User: How can a small binder grip a surface that mixes charged side chains, nonpolar patches and exposed backbone? The target is a DUF4440 domain-containing protein from Sphingomonadales, and the binder has 88 residues.

Target: MDQFIARIETLEHQLMRAWMVRDRKAMRGLLSRDFIFHLAGGKGAILDRPSWLDAASGRFKLEAYRFGDVYARQLGRTAVFVAPIALEMKMGPLEWTGEFRLTDVWQKGRVRRSWNLVERVLARPESDEDMPAAIRDLQLWR

Starting binder: SSRREFNRFMDDQKERLEDVLRSGKSDSEKAKEFREILEDLTDFPRKHWLKKKYNDEFVDFLSEVFKEYEKALKRSGGGSDYDFDDDD

Computed backbone of the complex, before any changes:
Amino acid sequence: MDQFIARIETLEHQLMRAWMVRDRKAMRGLLSRDFIFHLAGGKGAILDRPSWLDAASGRFKLEAYRFGDVYARQLGRTAVFVAPIALEMKMGPLEWTGEFRLTDVWQKGRVRRSWNLVERVLARPESDEDMPAAIRDLQLWR
Amino acid sequence: SSRREFNRFMDDQKERLEDVLRSGKSDSEKAKEFREILEDLTDFPRKHWLKKKYNDEFVDFLSEVFKEYEKALKRSGGGSDYDFDDDD
Repeated sequence: MDQFIARIETLEHQLMRAWMVRDRKAMRGLLSRDFIFHLAGGKGAILDRPSWLDAASGRFKLEAYRFGDVYARQLGRTAVFVAPIALEMKMGPLEWTGEFRLTDVWQKGRVRRSWNLVERVLARPESDEDMPAAIRDLQLWR
Repeated sequence: SSRREFNRFMDDQKERLEDVLRSGKSDSEKAKEFREILEDLTDFPRKHWLKKKYNDEFVDFLSEVFKEYEKALKRSGGGSDYDFDDDD
């Protein structure tokens, strides 16, 4: 468990660096062939691996990030990482700085034996806090 | 303020890593110490923005400590690591 969490957090930071410096090759190495990016909320958006790589190595720039409290869970060869994340992003003249929730699904390959990101969901937080607060009150752990 | 705080933090953690590497501790004890450094490294970006200028240094060091952690675990366990992941 300790090694698992350390590995996933290291991979998360390596991926964020690769995006931040627009290193296409490094991002390709961390992403699975069938990687999908989701922007959740409203109509949303979906980018496949080639679309994400073109955008992230080009016009879709990450300027800064900050993780919140991390949740990570291993299910055999699959890992789920969930965290609040503050992001500062740019695309041409458009700028976004805000709080998001990141959900990443990693999978360990049988051939390459490396963990690769299969799915990333980036979501805006709910504007209505009443329901999320009520659901949090149902937690049985601290 | 942010740059001075980052530089101080990184200098402290690099000194921690060198102290562990030079120690005569067992591989099991070293693994425990490396894990503690990794926890503090991953805790830093929960309180502070990681900007482009710092990120290469931060991620390079995080990756280095993780490699040392894996090596120490492997030596200490004699097969206790169930995953032979290639971090690159």

Reply: It has to cover nonpolar atoms while giving polar groups partners in place of water. Here binder helix 3 lies along a target helix, while the end of helix 2 and the following loop meet the target's strands. All structures and binding effects discussed here are computed, not measured.

User: What does R35H+D56E do?

Reply: It is predicted to be deleterious. In binder helix 2, R35 rests against target D2, whereas histidine only grazes D2 and A6. In helix 3, E56 keeps the salt bridge to target R17 but loses aspartate's backbone hydrogen bond with it. Either loss could matter, and the parent sequence stays unchanged.

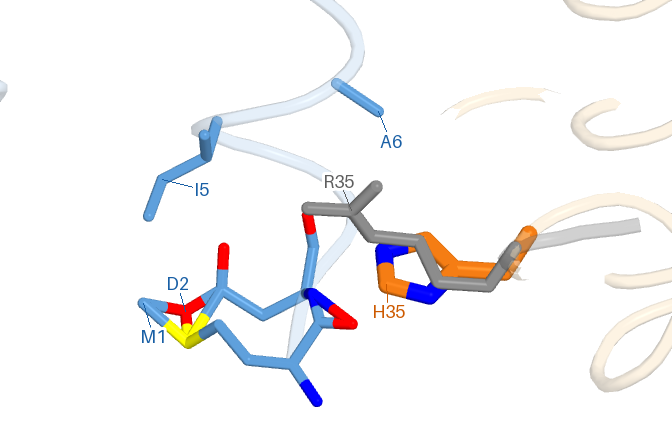
R35H near target M1, D2, I5 and A6, with the old side chain gray, the new one orange and target residues blue. In every panel, a dashed line is a polar contact in that particular model; the description keeps to bonds found in a majority of the models.

User: And K51R+K52R?

Reply: Predicted affinity increases, and this variant becomes the parent sequence. In the binder loop, K51 hardly reaches the target, but R51 lies against target A64 and forms a salt bridge with E88. R52 keeps lysine's contact with target M20 and adds a salt bridge to E63, despite nearby K61. Arginine's longer reach and broad charged tip may suit these acidic strand residues.

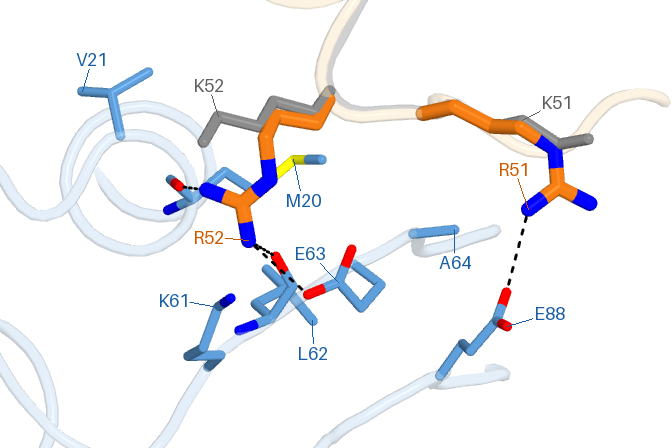
K51R+K52R with target M20, K61, E63, A64 and E88.

User: What about P45E+R46M?

Reply: The pair is expected to hurt and is dropped. Near the end of helix 2, E45 touches target H13 and F67 but lacks proline's backbone hydrogen bond with F67. M46 still meets target G68, while binder T42 loses contact with target E9. Removing a positive charge and adding a negative one near that glutamate may be unfavorable.

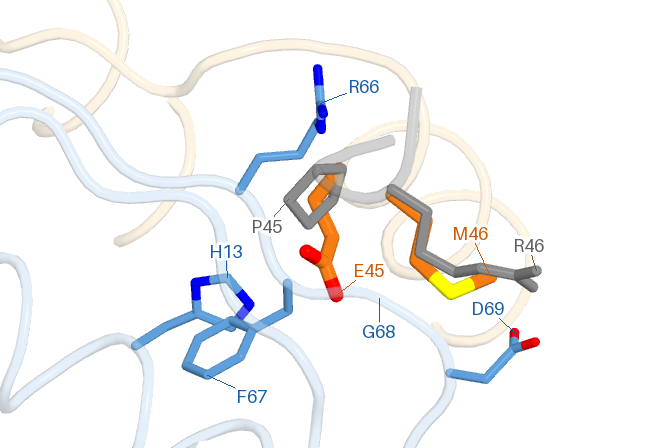
P45E+R46M with target H13, F67 and G68.

User: How does P45A+L50I fare?

Reply: It is predicted to be beneficial, and both changes join the parent sequence. The contacts do not explain why. Binder A45 only brushes the target and loses the backbone bond to target F67, while binder N55 loses its hydrogen bond to target Y65. In the loop, I50 keeps leucine's packing and backbone bond with Y65.

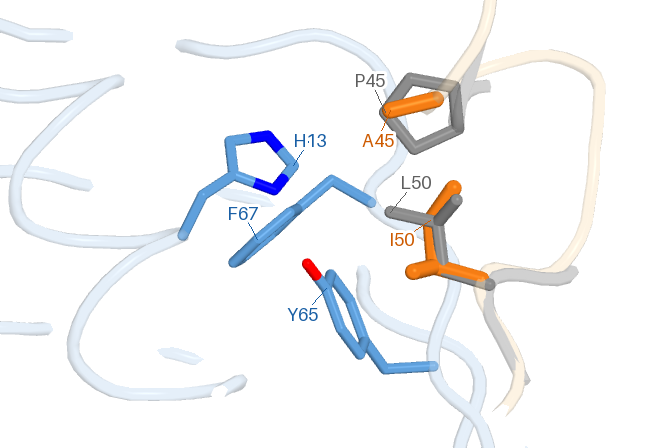
P45A+L50I with target H13, Y65 and F67.

User: What happens with S80A+D87E?

Reply: This variant is predicted to be neutral and is not kept. Binder loop residue 80 skims target Q3 as either serine or alanine. In helix 4, E87 loses aspartate's faint contact with target R113, so there seems to be little at stake.

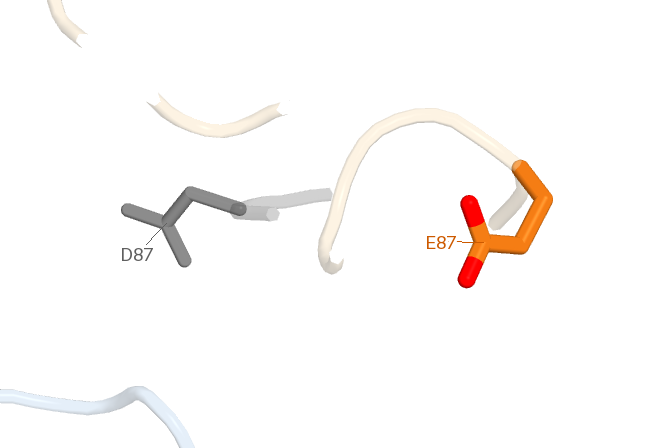
D87E, with the old binder overlaid on the new pose and no target residue near enough to draw.

User: And K47R+D60N?

Reply: Predicted affinity stays about level, so the parent sequence stands. Binder residue 47, in helix 2, only grazes target R66 either way. In helix 3, N60 gives up aspartate's salt bridge to target R17, perhaps tolerably because binder D56 can also pair with that arginine.

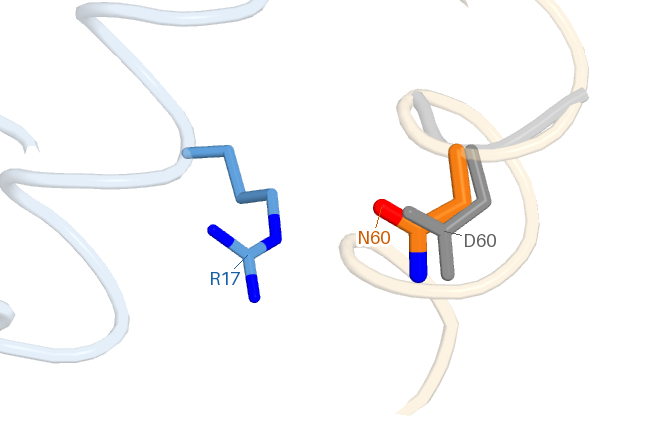
D60N beside target R17.

User: What does A45Q+W49M do?

Reply: It is predicted to be harmless but brings no gain, and is set aside. Binder Q45 adds hydrogen bonds to target H13 and the F67 backbone. In the loop, M49 covers most of tryptophan's strand patch but misses target L87. Binder T42 also loses target E9, and binder R52 its backbone bond to target E63. Gains and losses may cancel.

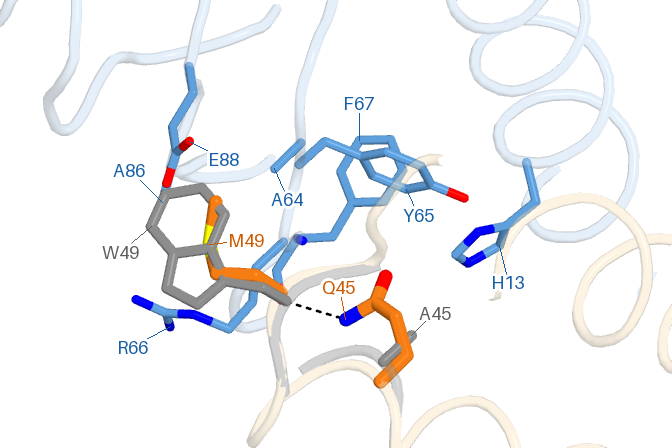
A45Q+W49M with target H13, A64, Y65, R66, F67, A86 and E88.

User: How about I50V+Y82F?

Reply: Little change in affinity is expected, and neither change is retained. Binder V50, branched like isoleucine but smaller, preserves the packing and backbone bond with target Y65. In helix 4, F82 loses only tyrosine's marginal contact with target Q3.

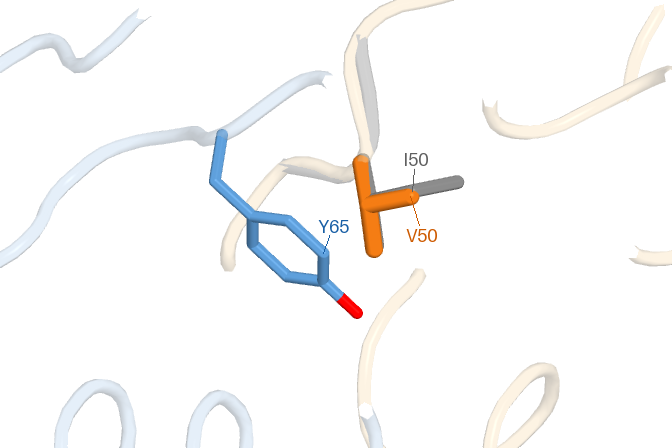
I50V beside target Y65.

User: And F58I+E70K?

Reply: The pair is predicted to be neutral, leaving the parent sequence in place. In helix 3, I58 loses the ring's contact with target H13, and K70 forfeits the salt bridge to target R7. Binder R52 also loses its bonds to target E63. The contacts leave it unclear why these losses cost so little.

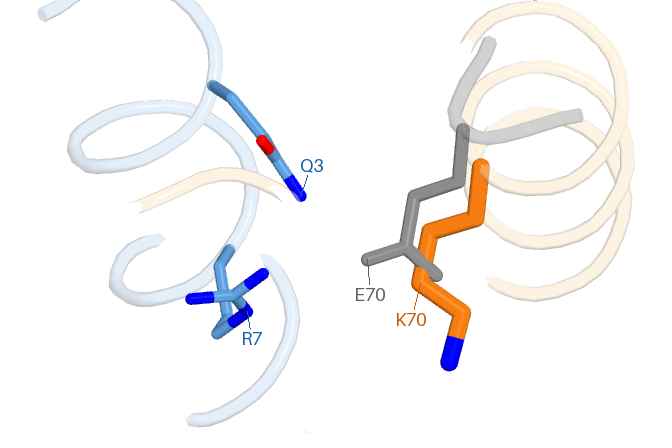
E70K with target Q3 and R7.

User: What comes of I50M+D87P?

Reply: It is expected neither to help nor to hurt, and is not adopted. Flexible M50 retains isoleucine's contacts with target Y65, while P87 sheds a faint contact with target R113. Binder N55 regains its hydrogen bond to Y65, possibly offsetting the bonds lost between binder R52 and target E63.

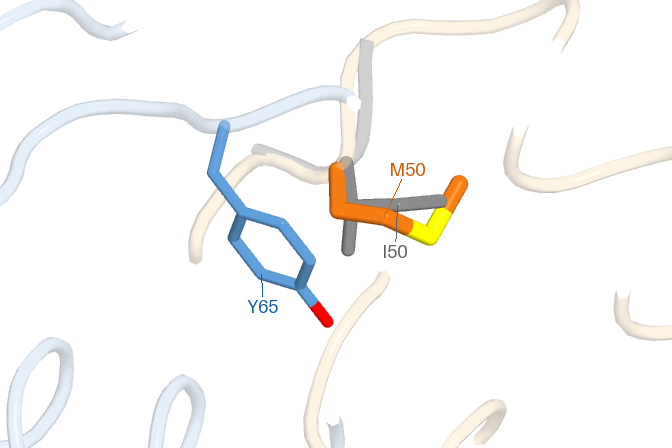
I50M beside target Y65.

User: What about S63T+L73N?

Reply: Predicted affinity is essentially unchanged, and the parent sequence stays. In helix 3, threonine retains a hydroxyl and the hydrogen bond to target Q14. N73 swaps leucine's packing against target Q3 for a hydrogen bond, apparently an even trade at this polar residue.

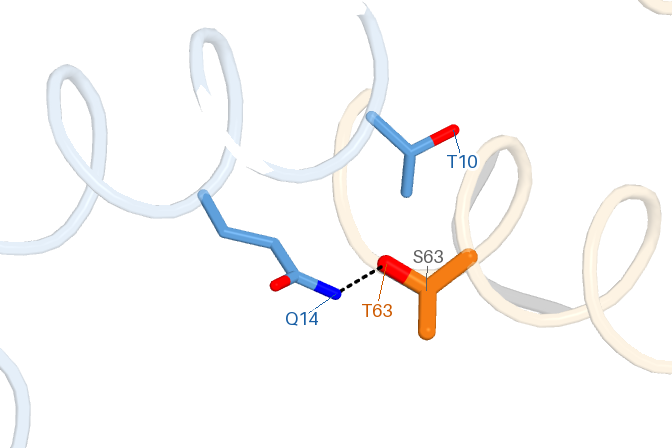
S63T with target T10 and Q14.

User: How does R35E+Y82D fare?

Reply: It is predicted to be neutral and goes no further. Binder R35 leans on target A6 in the parent sequence, whereas E35 meets target M1 and hydrogen-bonds to its backbone. D82 loses a light touch on target Q3. The region around the target's N-terminus seems accommodating.

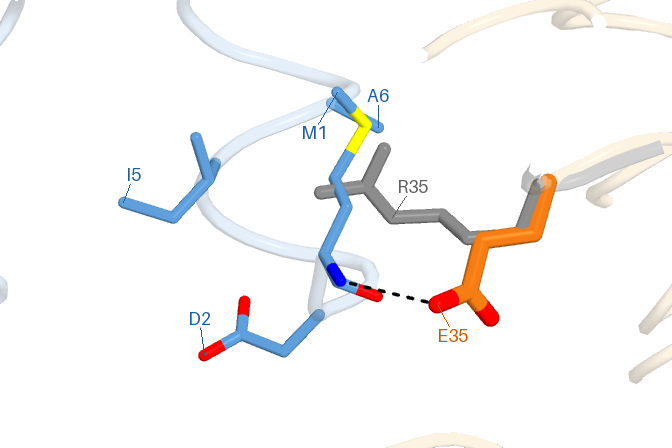
R35E with target M1, D2, I5 and A6.

User: And A45M+I50W?

Reply: Predicted affinity decreases sharply, so both are discarded. Binder M45 makes fuller contact with target H13, and W50 keeps the packing and backbone bond with target Y65. Binder R52 loses its backbone bond to target E63, but neutral variants lose that too. The added bulk may strain the loop's fit, although the contacts do not establish this or single out either change.

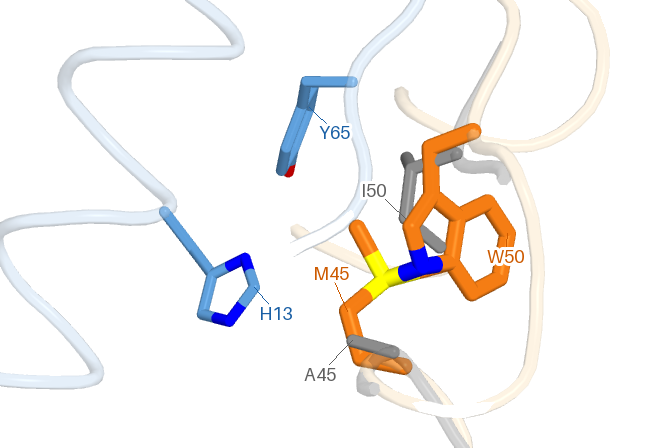
A45M+I50W with target H13 and Y65.

User: What does R51F+E70K do?

Reply: It is predicted to be strongly harmful and is rejected. Binder F51 still touches target A64 but cannot replace arginine's salt bridge with E88, and K70 again loses target R7. Since E70K is tolerated alongside F58I, suspicion falls on R51F, though losing both bridges together could be what matters.

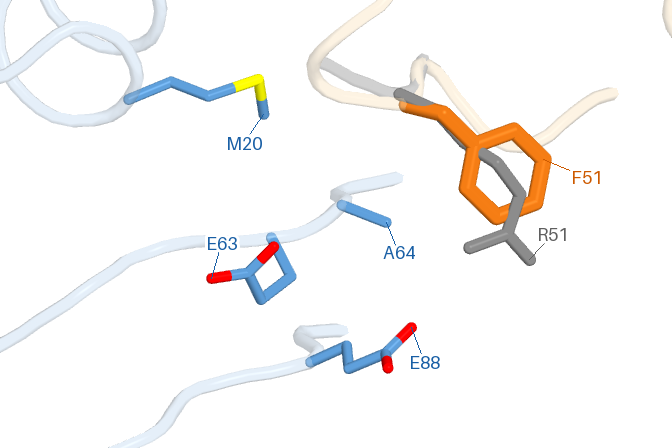
R51F with target M20, E63, A64 and E88.

User: How about E39K+Y82D?

Reply: The predicted effect is neutral, and the parent sequence holds. In helix 2, K39 removes a negative charge close to target D2 but forms no salt bridge with it. D82 again loses its slight contact with target Q3. Water may already screen the original repulsion.

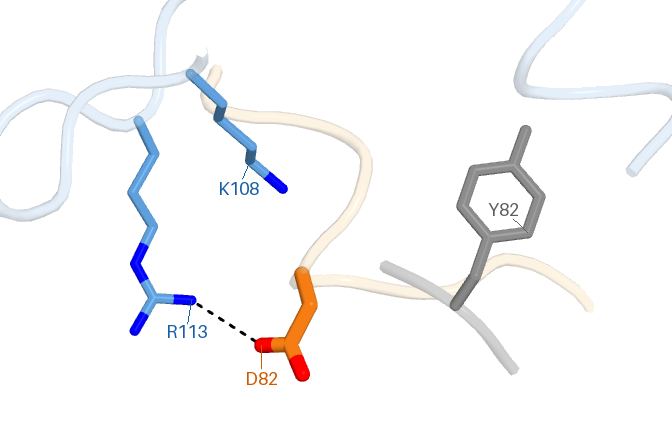
Y82D with target K108 and R113, the old binder overlaid on the new pose.

User: And D43G+N55V?

Reply: This pair is predicted to be helpful and is carried forward. Residue 43, in helix 2, has no stable target contact before or after. In helix 3, V55 sits against target R17 and M20 as asparagine does, but may better suit their nonpolar portions. Binder A45 gains a backbone bond with target F67, and binder W49 reaches target T97, suggesting a small repositioning that either change could cause.

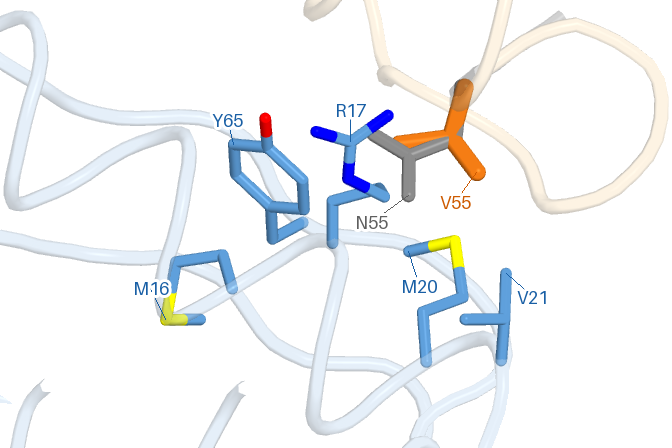
N55V with target M16, R17, M20, V21 and Y65.

User: Which design comes out best overall?

Reply: The one carrying D43G+P45A+L50I+K51R+K52R+N55V, which is predicted to bind far better than the starting design, with a confidently modelled interface.

Final binder: SSRREFNRFMDDQKERLEDVLRSGKSDSEKAKEFREILEDLTGFARKHWIRRKYVDEFVDFLSEVFKEYEKALKRSGGGSDYDFDDDD

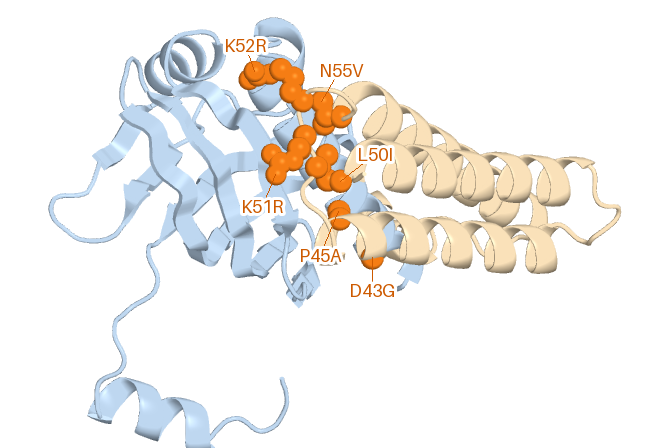
The final complex, with the target pale blue, the binder pale orange and side chains that differ from the start as orange spheres.

User: What does this target want from a binder?

Reply: The predictions favor backbone pairing along the target's strand, from binder residues 45, 50 and 52 to target F67, Y65 and E63. They favor arginines at binder 51 and 52, facing target E88 and E63, a sizeable nonpolar residue at 49 (tryptophan or methionine), and a moderate one at 50 (isoleucine, valine or methionine). Alanine serves at 45, as does valine at 55 together with glycine at 43.

Along helix 3, the modelled interface uses nonpolar binder V59, L62 and F66 against the target helix and acidic binder D56 against target R17, although the first three are never varied. Helix 4 appears to contribute little.

The predictions disfavor combining bulky methionine and tryptophan at 45 and 50, losing the salt bridges at 51 and 70 together, and the pairs P45E+R46M and R35H+D56E. Because every variant carries two changes, each single-position preference remains an inference.